Scientist: This site on the ribonuclease P protein component of Neisseria meningitidis serogroup B mixes exposed phenylalanines with arginines and lysines. How does a nanobody cover the greasy part while accommodating so much charge?

The target is: MDYRFGRQYRLLKTDDFSSVFAFRNRRSRDLLQVSRSNGNGLGHPRIGLVVGKKTAKRANERNYMKRVIRDWFRLNKNRLPPQDFVVRVHRKFDRATAKQARAELAQLMFGNPATGCRKQA

The starting nanobody is: EVQLVESGGGLVQPGGSLTLSCAASGFTIDNYDFAWYRQAPGKKRELVAYIFDGGLTLYMKSVKGRFTISRDNAKNSVYLQMNSLRAEDTAVYYCAASMFRTGLEYWGQGTLVTVSS

Colleague: We can compare each mutant with the incumbent, the best design so far. Structures and outcomes alike are predictions from modelled interfaces, not measurements. Numbering is sequential along each chain, without an antibody scheme.

Scientist: What does Asp33Glu+Asp53Glu do, in CDR1 and CDR2?

Colleague: The modelled interaction gets weaker. Both aspartates form salt bridges with target Arg88, and Asp53 also pairs with target Lys54. The mutant cannot be placed reliably. Charge is conserved, so extra length may be the trouble, at either position or both.

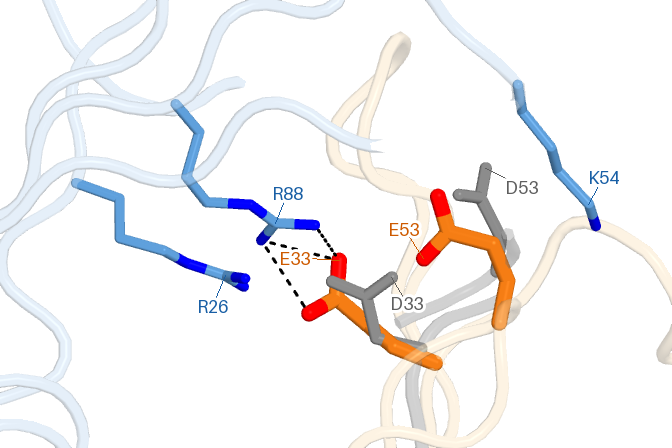
Asp33Glu+Asp53Glu, with old side chains gray, new ones orange, and target Arg26, Lys54 and Arg88 blue. Dashes in these pictures mark polar contacts in a single prediction; some don't hold up in repeat predictions, and the text doesn't count them.

Scientist: And Gly54Val, in CDR2?

Colleague: A large predicted loss. Gly54 only grazes target Lys54, and the valine mutant has no dependable pose, so contacts don't explain it. Perhaps the loop needs glycine's small size or backbone freedom.

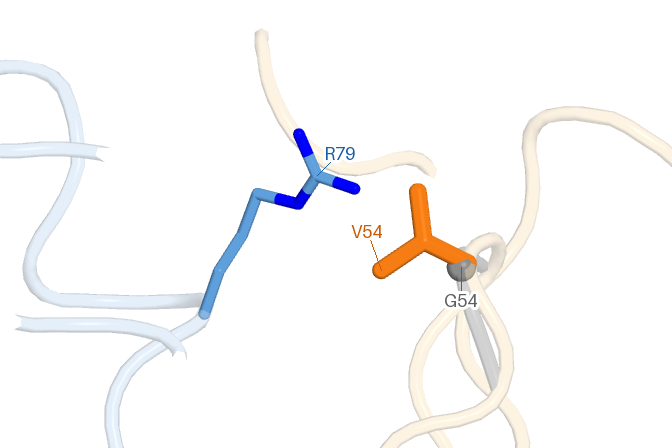
Gly54Val with target Arg79, the old binder laid onto the new pose.

Scientist: What about Phe52Ser, in the same loop?

Colleague: It is predicted to be harmful. The ring rests against target Phe21, Val50 and Arg88. Serine's placement is uncertain, but a small polar group would presumably leave that patch poorly covered.

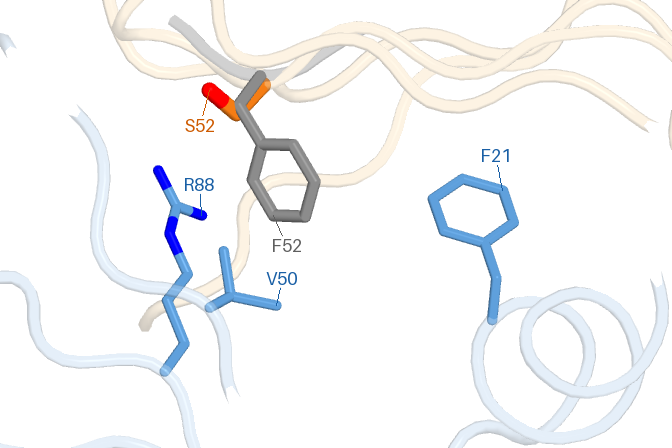
Phe52Ser with target Phe21, Val50 and Arg88.

Scientist: How does nearby Tyr50Trp fare?

Colleague: The predicted effect is probably negative. Tyr50 lies against target Phe21 and hydrogen-bonds to target Arg26. Tryptophan is bulkier and lacks the hydroxyl, though without a trustworthy pose either explanation is tentative.

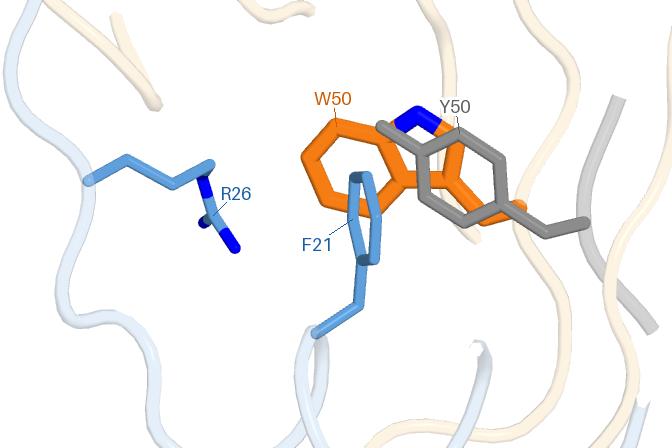
Tyr50Trp with target Phe21 and Arg26.

Scientist: And Leu58Ala, further along CDR2?

Colleague: Probably a predicted loss, so the starting design remains the incumbent. Leu58 covers target Phe17 and Phe21. The mutant's arrangement is unresolved, but alanine may be too short to reach those rings.

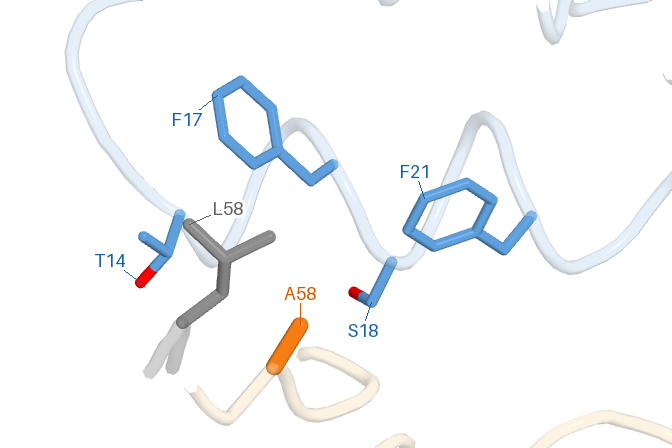
Leu58Ala with target Phe17, Ser18 and Phe21.

Scientist: What happens with Ser98Tyr+Arg101Asp, in CDR3?

Colleague: The modelled interaction gets stronger, and both changes carry forward. Ser98 hardly reaches target Arg26, whereas tyrosine lies against it. Arg101 skims target Arg29, Asp30 and His90, while aspartate finds no lasting partner. Binder Phe100 gains contact with target Ser28, losing its packing against Arg88 and backbone hydrogen bond to Gln33. The tyrosine contact may help, but this pair doesn't separate the changes.

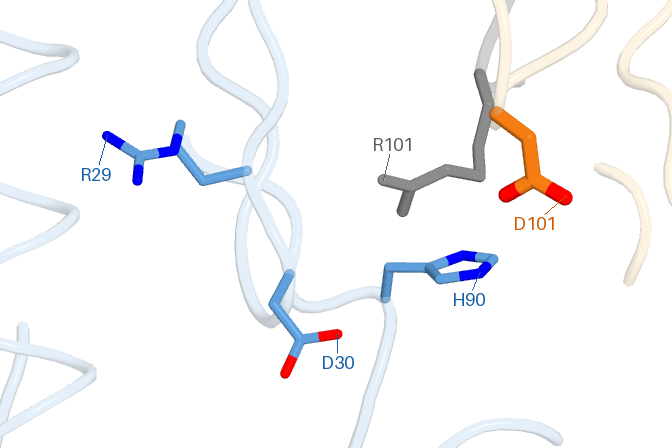
Arg101Asp with target Arg29, Asp30 and His90.

Scientist: What about Phe52Glu?

Colleague: This is expected to be a much weaker binder, with no reliable pose. Although target Arg88 is close, the ring also covers Phe21 and Val50, and burying a carboxylate against those is likely costly.

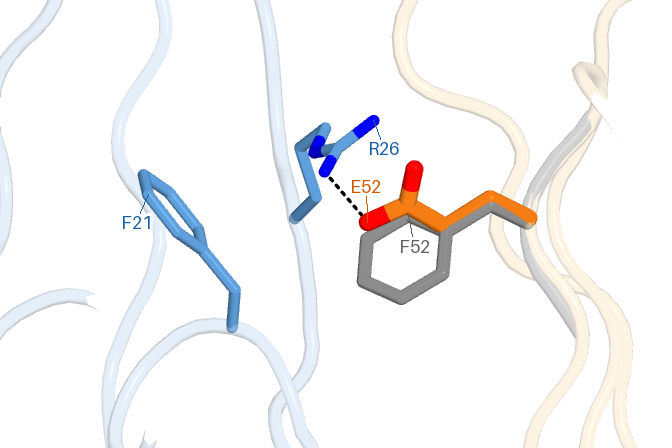
Phe52Glu with target Phe21 and Arg26, the old binder laid onto the new pose.

Scientist: And Phe100Val, in CDR3?

Colleague: A predicted gain, making this the incumbent. Phenylalanine touches target Ser28, Leu32, Gln33 and His90; valine sits against Arg88 and His90. Binder Tyr50 gains packing and a hydrogen bond with target Arg26, while binder Glu105 loses its salt bridge there. The smaller hydrophobe may let the interface settle differently.

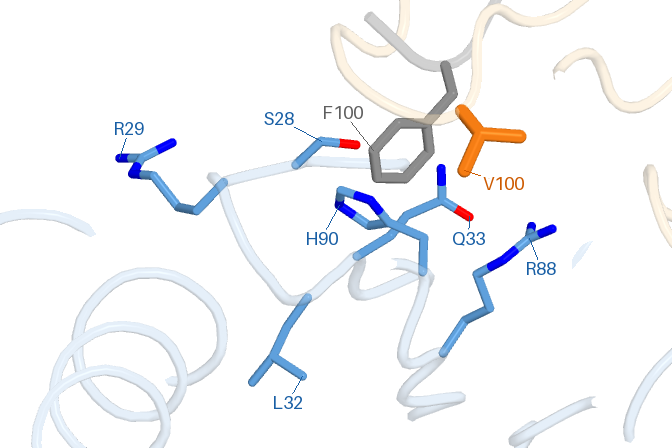
Phe100Val with target Ser28, Leu32, Gln33, Arg88 and His90.

Scientist: How about Gly54Val+Val100Ser?

Colleague: The predicted effect is strongly negative, and the pose is uncertain. The pair replaces the glycine beside target Lys54 and the valine against target Arg88 and His90. Gly54Val alone already gives a large predicted loss, so serine's share is unknown.

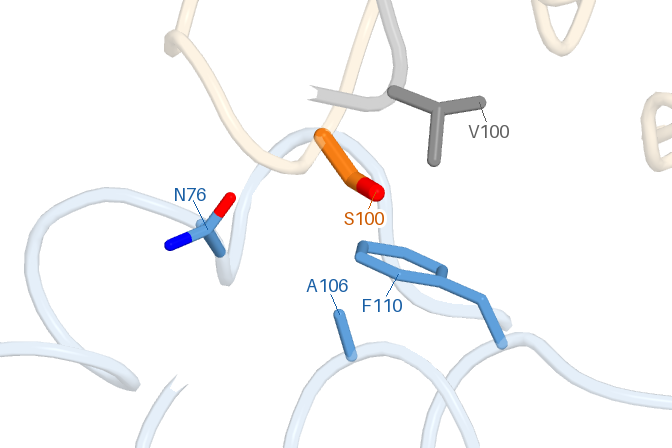
Val100Ser with target Asn76, Ala106 and Phe110, the old binder laid onto the new pose.

Scientist: What does Tyr98Glu do?

Colleague: The modelled interaction gets much stronger, and glutamate stays. Packing against target Arg26 gives way to a salt bridge. Binder Tyr37 gains a hydrogen bond to target Arg24, although binder Trp107 leaves that arginine and Tyr50 loses its hydrogen bond to Arg26. Pairing with Arg26's charge apparently suits it better than covering it with a ring.

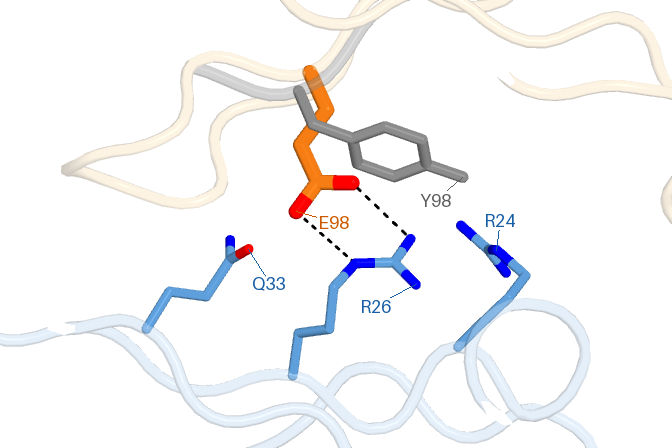
Tyr98Glu with target Arg24, Arg26 and Gln33.

Scientist: And Phe52Ile+Leu58Tyr?

Colleague: The pair is predicted to be harmless but no improvement, so the incumbent stands. On the target, Ile52 keeps Arg88 but loses Phe21 and Val50, while Tyr58 keeps Phe17 and Phe21 but loses Ser18. Among other shifts, binder Asp30 and Asp33 gain salt bridges to target Lys54 and Arg26 respectively, and binder Tyr37 leaves target Arg24. These exchanges may cancel.

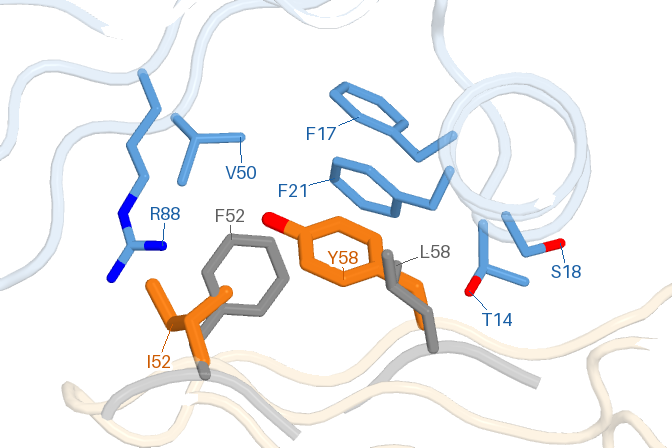
Phe52Ile+Leu58Tyr with target Phe17, Ser18, Phe21, Val50 and Arg88.

Scientist: What about Asp101Arg?

Colleague: It is predicted to be helpful, so the original arginine returns to the incumbent. Aspartate only brushes target Ser28 and His90, whereas arginine rests against His90. Binder Leu104 and Trp107 also pick up target Lys119 and Gln120 respectively. Reach may matter more here than complementing the site's overall charge.

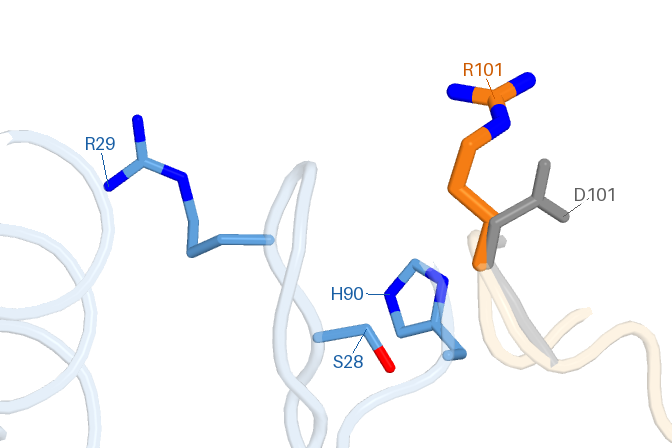
Asp101Arg with target Ser28, Arg29 and His90.

Scientist: How does Asp53Trp compare?

Colleague: It is expected to be a weaker binder. Tryptophan lies against target Lys54 and His90 but gives up aspartate's salt bridges to Lys54 and Arg88. Added bulk seems a poor substitute for that pairing.

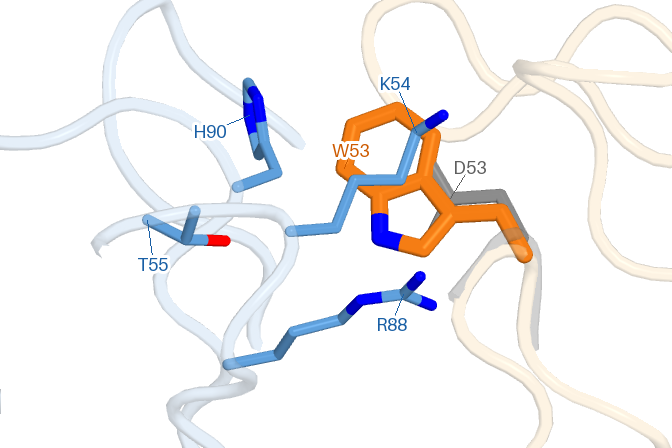
Asp53Trp with target Lys54, Arg88 and His90.

Scientist: And Tyr59Ser, in CDR2?

Colleague: The predicted effect is about neutral, and tyrosine stays. Both residues hydrogen-bond to target Ser18 through a backbone contact, which may explain the tolerance. Binder Gly103 adds a backbone hydrogen bond to target Arg118 without evident benefit.

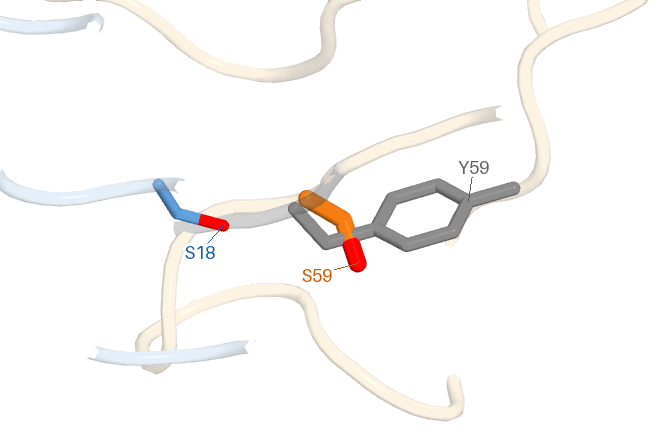
Tyr59Ser with target Ser18.

Scientist: Which design comes out best overall?

Colleague: The one carrying Ser98Glu+Phe100Val, expected to be a much stronger binder than the start, with a confidently modelled interface.

Its sequence is: EVQLVESGGGLVQPGGSLTLSCAASGFTIDNYDFAWYRQAPGKKRELVAYIFDGGLTLYMKSVKGRFTISRDNAKNSVYLQMNSLRAEDTAVYYCAAEMVRTGLEYWGQGTLVTVSS

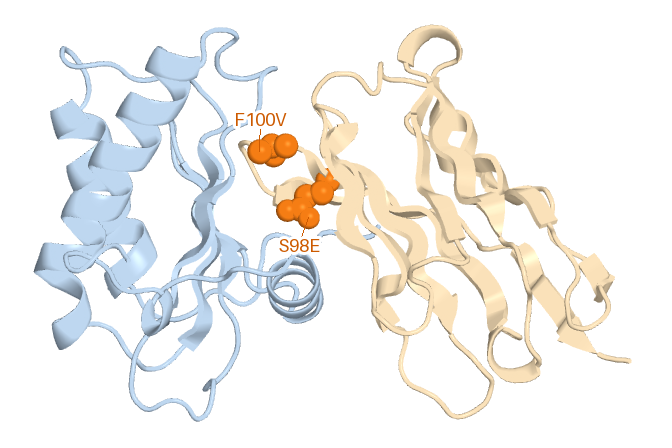
The whole final complex, target pale blue and binder pale orange, with side chains that differ from the start as orange spheres.

Scientist: So what does this target want from a binder?

Colleague: The predictions favor precisely placed acids around a hydrophobic centre. Binder Glu98 pairs with target Arg26, Asp33 and Asp53 with target Arg88, and Asp53 also with target Lys54. Binder Tyr50, Phe52 and Leu58 cover the patch around target Phe21. In CDR3, they favor compact valine over phenylalanine at 100 and arginine over aspartate at 101, both against target His90.

They argue against serine or glutamate at binder position 52, valine in place of Gly54, tryptophan at 53, and lengthening Asp33 and Asp53 together. Tryptophan at 50 and alanine at 58 are probably best avoided too.